The target is the anti-sigma factor antagonist of Actinacidiphila alni.

Target sequence: MSESMSMVSGEASGDVAILAPEGELDHVTTPGFYNSATAALETHSLLVLDLSGLEFCDSTGLNALLRLQRRAKEAGGSIALVAPSQQVVLLLRMTATEQSLPVYDSRDQAVEAMRGRTNS

Starting nanobody, numbered sequentially like the target: QVQLQESGGGLVEAGGSLRLSCLGSGLLSSFDVVGWFRQAPGKEREFVASITIAGGGTNYADSVKGRFTISRDNAKNTVYLQMSSLKPEDTAVYYCAGFGEYVPFVWGQGTQVTVSS

Backbone model:
Amino acid sequence: MSESMSMVSGEASGDVAILAPEGELDHVTTPGFYNSATAALETHSLLVLDLSGLEFCDSTGLNALLRLQRRAKEAGGSIALVAPSQQVVLLLRMTATEQSLPVYDSRDQAVEAMRGRTNS
Amino acid sequence: QVQLQESGGGLVEAGGSLRLSCLGSGLLSSFDVVGWFRQAPGKEREFVASITIAGGGTNYADSVKGRFTISRDNAKNTVYLQMSSLKPEDTAVYYCAGFGEYVPFVWGQGTQVTVSS
């Protein structure tokens, strides 16, 4: 049976890349997601992961998020999560990783927070 | 699908103790992490404590550190939450939860803990 990776859509908002994986983040789908996210970090210093379409994340998926955060920090960038499901939020809390992976309600909030000061 | 079932809730006076149990329907070693959450009426579900099944590493919310202890007995397929020095603020439905490789994030049904002042 062929893998059914949910669509990972990507776009940019200035210096911020936005990826929106859908469906599941597990041992089958994580490599493709990880590759897309690391490619985005090579061209943008800031990465927003919109998790609103992600209903499932296992330990493989969680480890990938942690590796991405570490990679982003090493490259001088940062990562933010947007609209994760309740189960994903609780998984982050359960593993004590939510301090390392900031969570926001919307893409706009994440982008503004990642840029820090703005001319508002 | 692996299921989790809580037991041990009840009514207890402030300052008292209670032990909750979380029994897995399958092998506990199927999980990487098992933990406890709680939800008071009108509030969001909040993390309480977790334990890694293989290594026994623990993690606690600040509000329960020093009062609650999480442990596991892999032979009995059970995770425990020993609660001491209970406060009325600990009143909630307590949920067991777990996840692992090939095991989706699952919840138990919850057990009520009521701490009277």
């Amino acid at each position: 049976m062929s893998e059914s990776m949910s669509m990972v859509s990507g776009e940019a908002s200035g210096d911020v890349a936005i990826l929106a994986p859908e469906g599941e983040l597990d041992h089958v789908t994580t490599p493709g997601f990880y590759n897309s996210a690391t490619a985005a970090l090579e061209t943008h210093s800031l990465l927003v992961l919109d998790l609103s379409g992600l209903e499932f994340c296992d330990s493989t998926g969680l480890n990938a998020l942690l590796r991405l955060q570490r990679r982003a920090k090493e490259a001088g960038g940062s990562i933010a999560l947007v609209a994760p499901s309740q189960q994903v939020v609780l998984l982050l809390r359960m593993t004590a990783t939510e301090q390392s992976l900031p969570v926001y309600d919307s893409r706009d909030q994440a982008v503004e927070a990642m840029r820090g000061r703005t001319n508002s | 699908q692996v299921q989790l079932q809580e037991s041990g809730g009840g009514l207890v006076e402030a300052g008292g103790s209670l032990r909750l149990s979380c029994l897995g329907s399958g092998l506990l070693s199927s999980f990487d992490v098992v933990g406890w959450f709680r939800q008071a009426p009108g509030k969001e579900r909040e993390f309480v404590a977790s334990i890694t099944i293989a290594g026994g590493g623990t993690n606690y919310a600040d509000s329960v550190k020093g009062r609650f202890t999480i442990s596991r007995d892999n032979a009995k397929n059970t995770v425990y939450l020993q609660m001491s020095s209970l406060k009325p603020e600990d009143t909630a439905v307590y949920y067991c939860a777990g996840f692992g490789e090939y095991v989706p994030f699952v919840w138990g049904q919850g057990t009520q803990v009521t701490v009277s002042s």

Nothing was measured: every structure and outcome below is a computed prediction.

## Design 1: F105T

One would expect the F105T variant to bind far more weakly than the starting nanobody. In the binder's CDR3, Phe105 had packed against the target's Leu90, Leu91 and Met94; with threonine, no reliable complex emerged. A small polar side chain probably could not cover this hydrophobic patch.

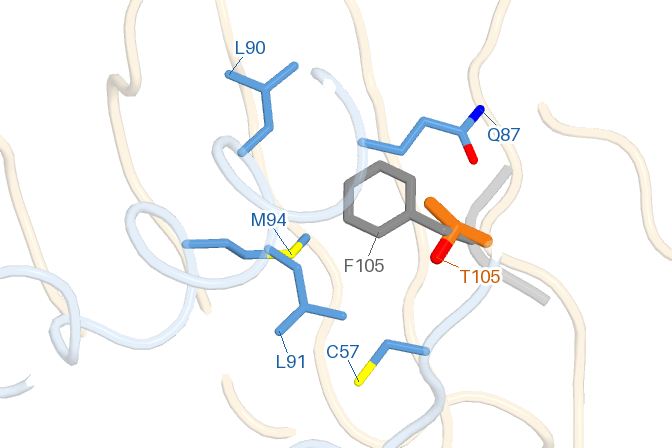
F105T overlaid on the earlier pose near Leu90, Leu91 and Met94, with the old side chain gray, the new orange and target residues blue. Only one of the repeated predictions is pictured each time, with dashes for its possible hydrogen bonds; some don't hold up in repeat predictions, and the text doesn't count them.

## Design 2: G35R and G100E

Versus the incumbent, still the starting nanobody, the G35R/G100E variant was probably a much weaker binder. Gly35 in CDR1 had grazed the target's Met94, and Gly100 in CDR3 its Asp58 and Ser59. The variant had no dependable pose, perhaps because either site lacked room for a long, charged side chain.

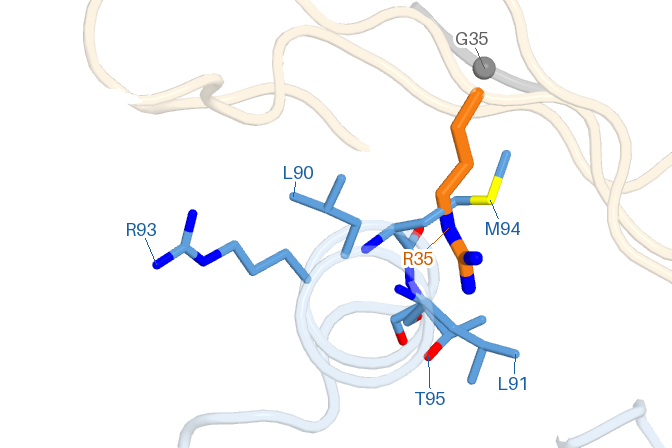
G35R overlaid on the earlier pose near target Arg93, Met94 and Thr95.

## Design 3: G98V

Carrying G98V, the binder was predicted to bind better, and it became the incumbent. Like glycine, Val98 only brushed the target's Met94, but the binder's Phe105 gained packing against target Gln87. Valine restricts the backbone more than glycine and may have steadied CDR3.

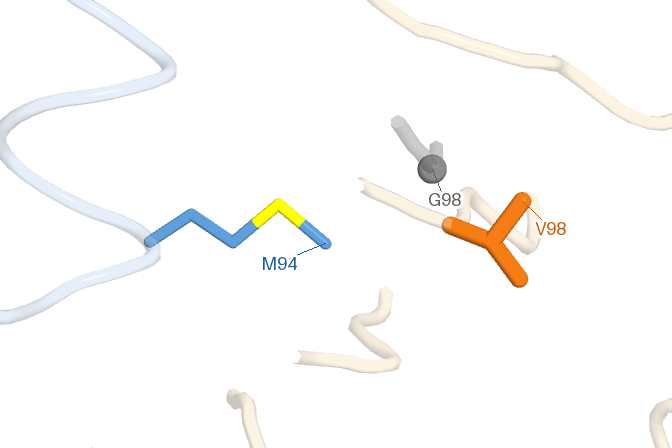
G98V beside target Met94.

## Design 4: F99H and F105L

With F99H and F105L, the complex was modelled as more stable, and both were carried forward. His99 in CDR3 kept phenylalanine's contacts with target Asp58, Ser59, Leu91 and Met94, but lost Leu62 and Thr95. Leu105, still hydrophobic, gave up target Leu91, kept Gln87, Leu90 and Met94, and added a backbone hydrogen bond to Gln87. Neither mutation could be credited alone.

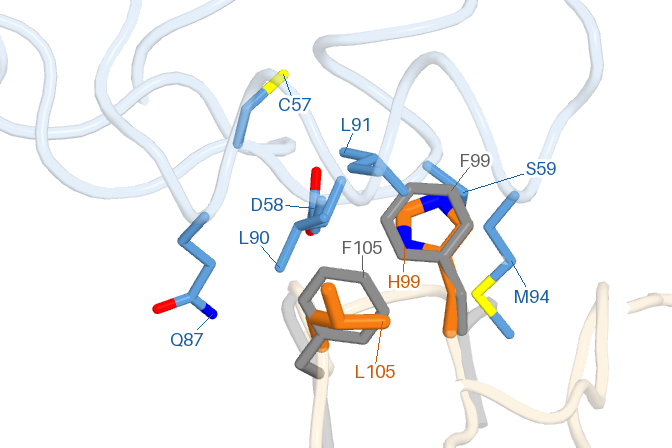
F99H and F105L with target Asp58, Ser59, Gln87, Leu90, Leu91 and Met94.

## Design 5: L28I

L28I appeared inconsequential for predicted binding and was not kept. Neither side chain at this CDR1 position made lasting contact with the target. New packing between the binder's Ala97 and target Met94 brought no clear benefit.

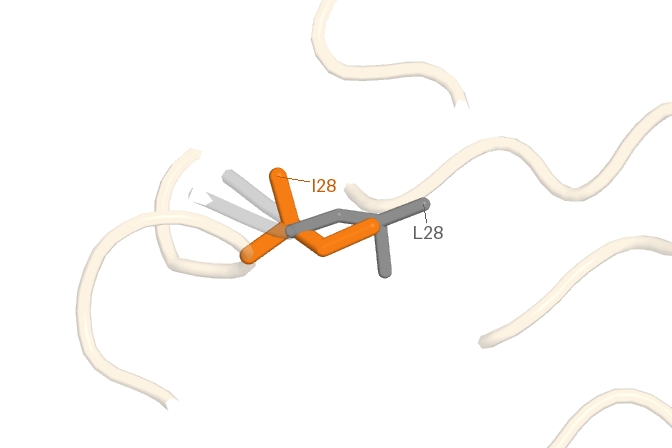
L28I, with no target residue near enough to draw.

## Design 6: H99W

For the H99W variant, computed binding strength stayed about the same, so His99 remained. Tryptophan retained histidine's contacts, reached target Leu62 and Thr95, and hydrogen-bonded to the backbone of Cys57. However, the binder's Asn59 lost packing on target Ala96, as did its Leu105 on Leu90, possibly cancelling the gains.

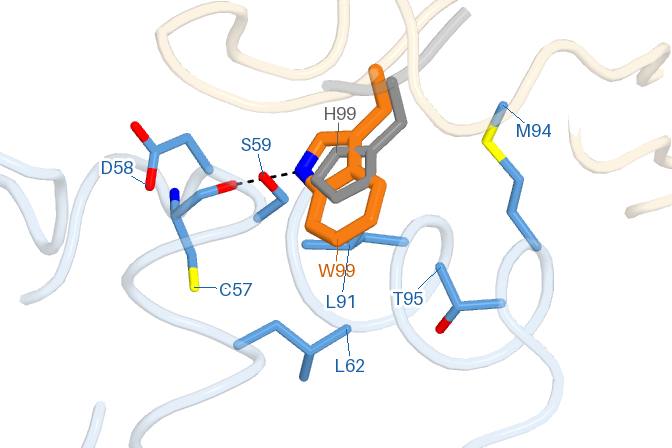
H99W among target Cys57, Asp58, Ser59, Leu62, Leu91, Met94 and Thr95.

## Design 7: G35Q and G100F

One would expect G35Q with G100F to bind far more weakly than the incumbent. Gly35 had lain at the edge of target Met94, while Gly100 had formed a backbone-to-backbone hydrogen bond with target Ser59. No convincing pose remained. These replacements were uncharged, so bulk or lost flexibility offered a simpler explanation than charge for both glycine-pair variants.

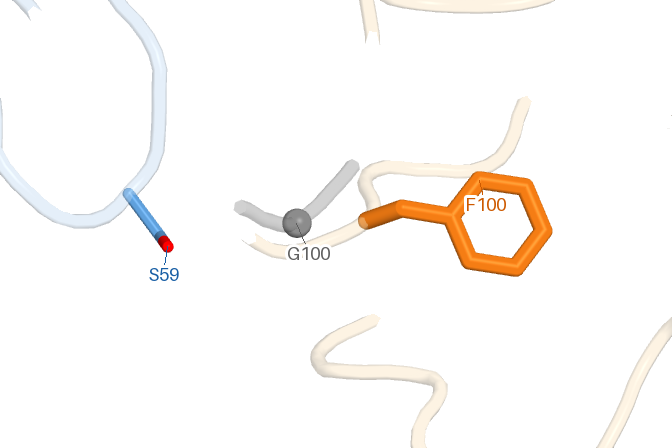
G100F overlaid on the earlier pose beside target Ser59.

## Design 8: N59S, Y102F and L105P

Versus the incumbent, the N59S/Y102F/L105P variant was probably much weaker, and its placement was uncertain. The binder's Asn59, in CDR2, had hydrogen-bonded to the backbone of target Arg93, and its Tyr102, in CDR3, to target His27. Serine is shorter, phenylalanine lacks the hydroxyl, and proline lacks the backbone NH that Leu105 may have offered target Gln87. Any of these could have mattered.

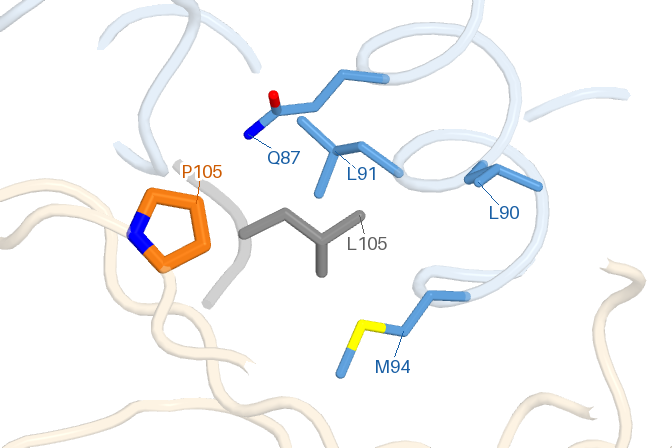
L105P overlaid on the earlier pose near target Gln87, Leu90, Leu91 and Met94.

## Design 9: E101S and L105Q

Carrying E101S and L105Q, the binder was severely impaired in predicted binding and had no trustworthy pose. Glu101 in CDR3 had bound target Ser59 through its backbone, which serine could also do. Suspicion therefore fell on polar Gln105 facing target Leu90 and Met94, though it was not tested alone.

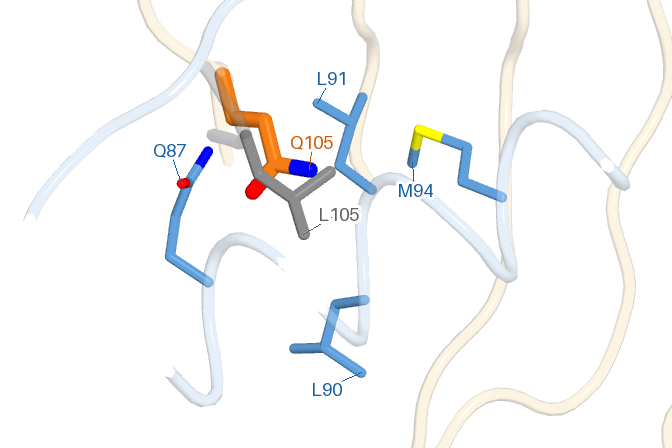
L105Q near target Gln87, Leu90, Leu91 and Met94.

## Design 10: A97G and L105Y

With A97G and L105Y, the complex was expected to be far less stable, and no pose was secure. Ala97, at the base of CDR3, had only skimmed target Met94. Glycine may have loosened the loop, or Tyr105 may have pushed a hydroxyl into the hydrophobic patch that leucine had covered.

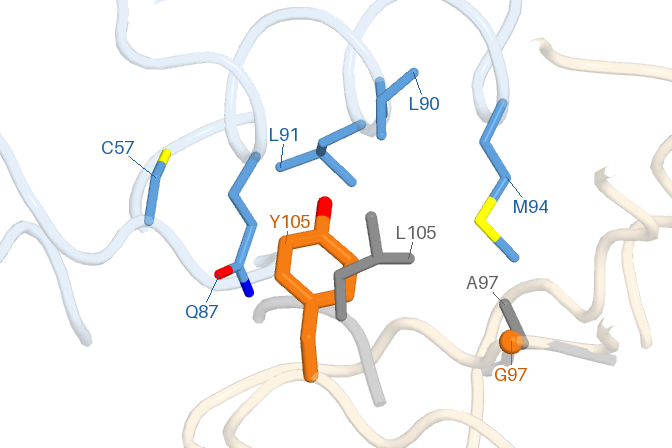
A97G and L105Y overlaid on the earlier pose near target Gln87, Leu90, Leu91 and Met94.

## Design 11: V98G

V98G appeared detrimental to predicted binding, so Val98 stayed. The marginal contact with target Met94 persisted, but hydrogen bonds vanished from the binder's Asp32 and Gly100 to target Ser59, and from its Tyr102 backbone to target Asp58. This supported the idea that valine held neighboring residues in place.

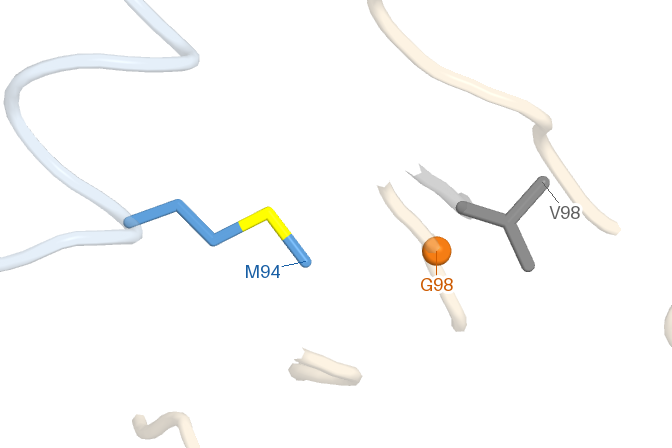
V98G beside target Met94.

## Design 12: D32E, G35N and N59L

For the D32E/G35N/N59L variant, computed binding strength fell sharply, leaving no credible pose. Asp32 in CDR1 had hydrogen-bonded to target Ser59, and the longer glutamate may have fitted poorly. Asn35 added bulk near target Met94, and leucine could not reproduce the bond from the binder's Asn59 to the target's Arg93 backbone. Their effects were inseparable.

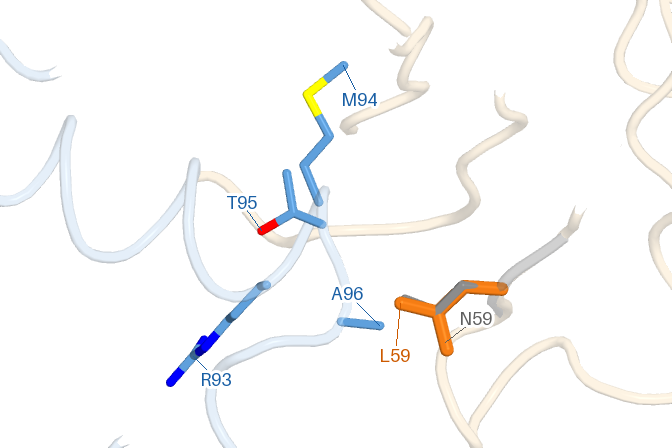
N59L overlaid on the earlier pose near target Arg93, Met94, Thr95 and Ala96.

## Design 13: Y102K and L105T

One would expect Y102K with L105T to bind much more weakly than the incumbent. Tyr102 had packed against and hydrogen-bonded to target His27, and Leu105 had covered Leu90 and Met94; the variant could not be placed reliably. Thr105 had already been damaging alone, so little could be inferred about lysine.

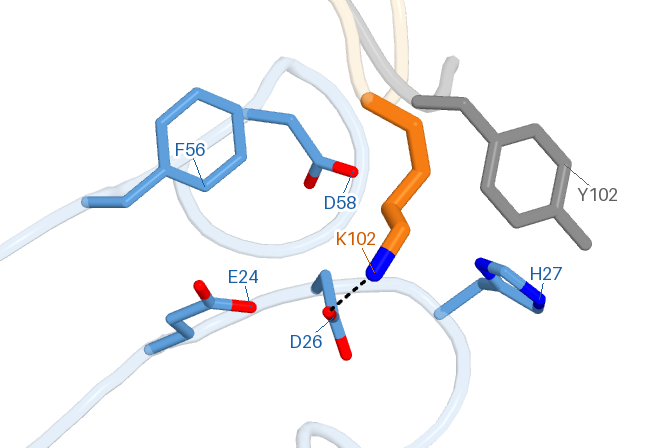
Y102K near target Asp26, His27, Phe56 and Asp58.

## Design 14: G57S, E101N and Y102E

Versus the incumbent, the G57S/E101N/Y102E variant was probably the stronger binder, and it took over. Position 57 in CDR2 made no steady target contact before or after. Asn101 preserved the backbone bond to target Ser59. Glu102 lost tyrosine's packing on target His27 but kept a hydrogen bond to it, along with the backbone bond to Asp58. At target Met94, the binder's Ala97 gained packing and His99 lost it. These shifts did not single out a cause.

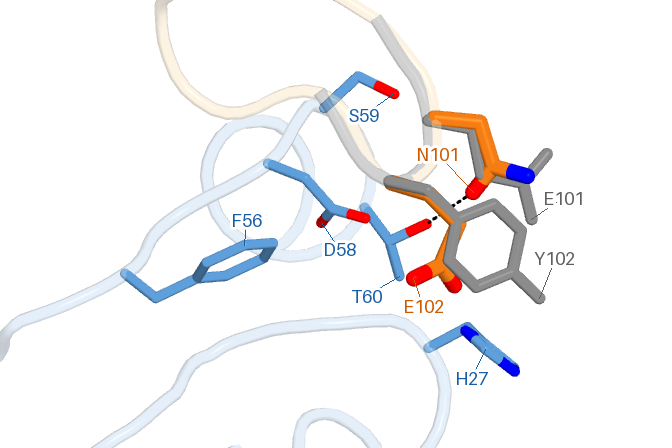
E101N and Y102E near target His27, Phe56, Asp58, Ser59 and Thr60.

## Design 15: N101E and L105F

Carrying N101E and L105F, the binder was greatly impaired in predicted binding. Yet Glu101 kept the backbone bond to target Ser59, and Phe105 added Gln87 to leucine's packing on target Leu90, Leu91 and Met94. The contacts did not explain the decline. Both residues had served in earlier incumbents, suggesting that context mattered.

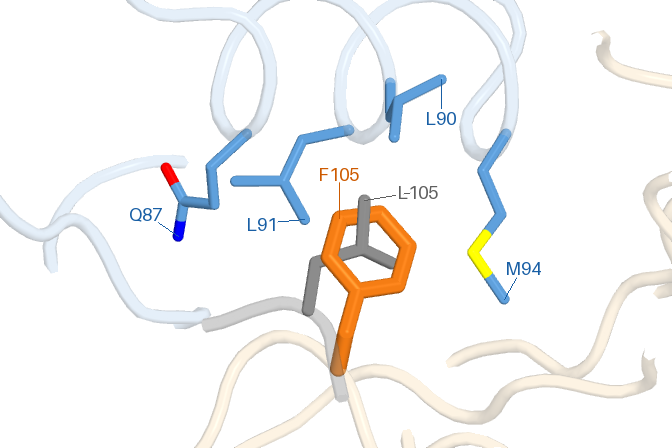
L105F against target Gln87, Leu90, Leu91 and Met94.

## Design 16: G35M, H99Y and E102Y

With G35M, H99Y and E102Y, the complex was modelled as far less stable, without a settled pose. His99 had packed on target Asp58, Ser59 and Leu91, and Glu102 had bonded to His27 and Asp58. Large rings had previously been tolerated at both positions, so crowding by Met35 near target Met94 was a plausible, unproven cause.

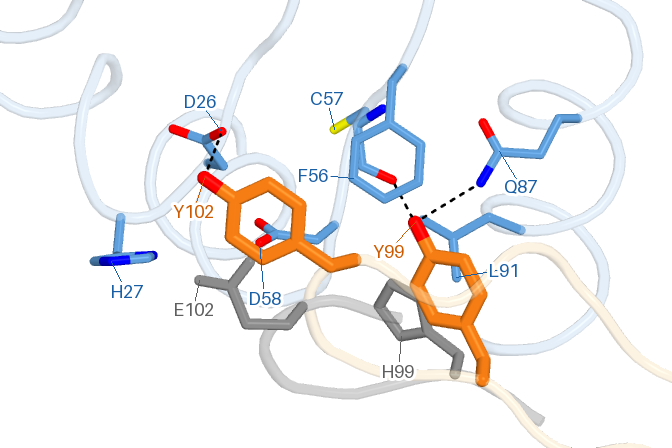
H99Y and E102Y overlaid on the earlier pose near target His27, Phe56, Asp58 and Leu91.

## Design 17: V33F and P104F

V33F with P104F appeared beneficial to predicted binding, and both were kept. Phe33 in CDR1 extended valine's packing on target Met94 to Thr95. In CDR3, Pro104 had packed only on target Phe56, whereas Phe104 also reached Glu55, Cys57, Gln87, Val88 and Leu91. The binder's Arg45 gained target Leu90 and His99 regained Met94, while its Asn59, Ala97 and Leu105 lost some packing. The two rings probably buried more surface, though their shares were unknown.

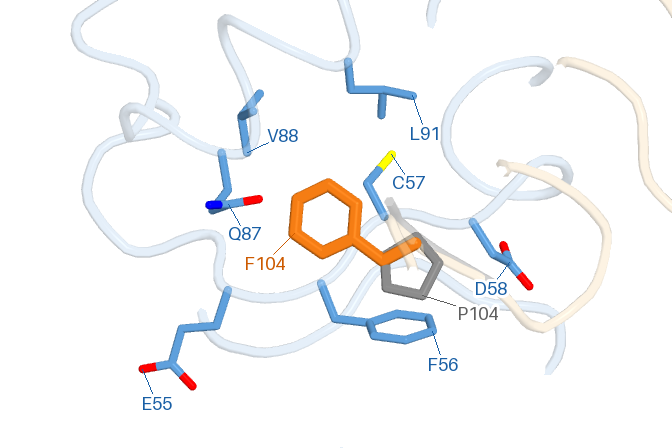
P104F among target Glu55, Phe56, Cys57, Gln87, Val88 and Leu91.

## What the predictions favored

Design 17 was the best overall, with a confidently modelled interface and far better predicted binding than the start. It carried V33F, G57S, G98V, F99H, E101N, Y102E, P104F and F105L.

Final sequence: QVQLQESGGGLVEAGGSLRLSCLGSGLLSSFDFVGWFRQAPGKEREFVASITIAGGSTNYADSVKGRFTISRDNAKNTVYLQMSSLKPEDTAVYYCAVHGNEVFLVWGQGTQVTVSS

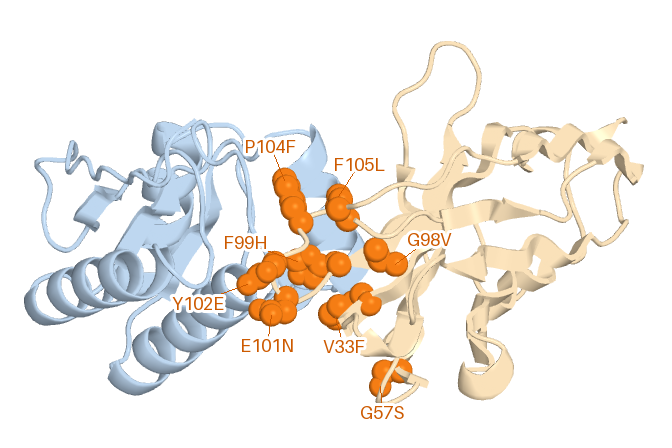
The final complex, with the target pale blue, the binder pale orange and the mutated side chains as orange spheres.

The predictions favored hydrophobic cover for the target's helical Leu90, Leu91 and Met94. Aromatic residues supplied much of it: the binder's Phe33, His99 and Phe104, with framework Phe37, Phe47 and Trp107. Position 105 favored leucine, or phenylalanine in earlier backgrounds, and Val98 helped, apparently by supporting the loop.

Hydrogen bonds surrounded this core. The binder's Asp32 and the backbone of its residues 100 to 102 engaged target Asp58 and Ser59, while its small polar Ser50 and Asn59 bound the backbone of target Met94 and Arg93.

The predictions argued against glycine at binder position 98 and threonine at 105. Other polar residues or proline at 105, and any replacement of Gly35 or Gly100, were also best avoided, although these were tried only alongside other mutations.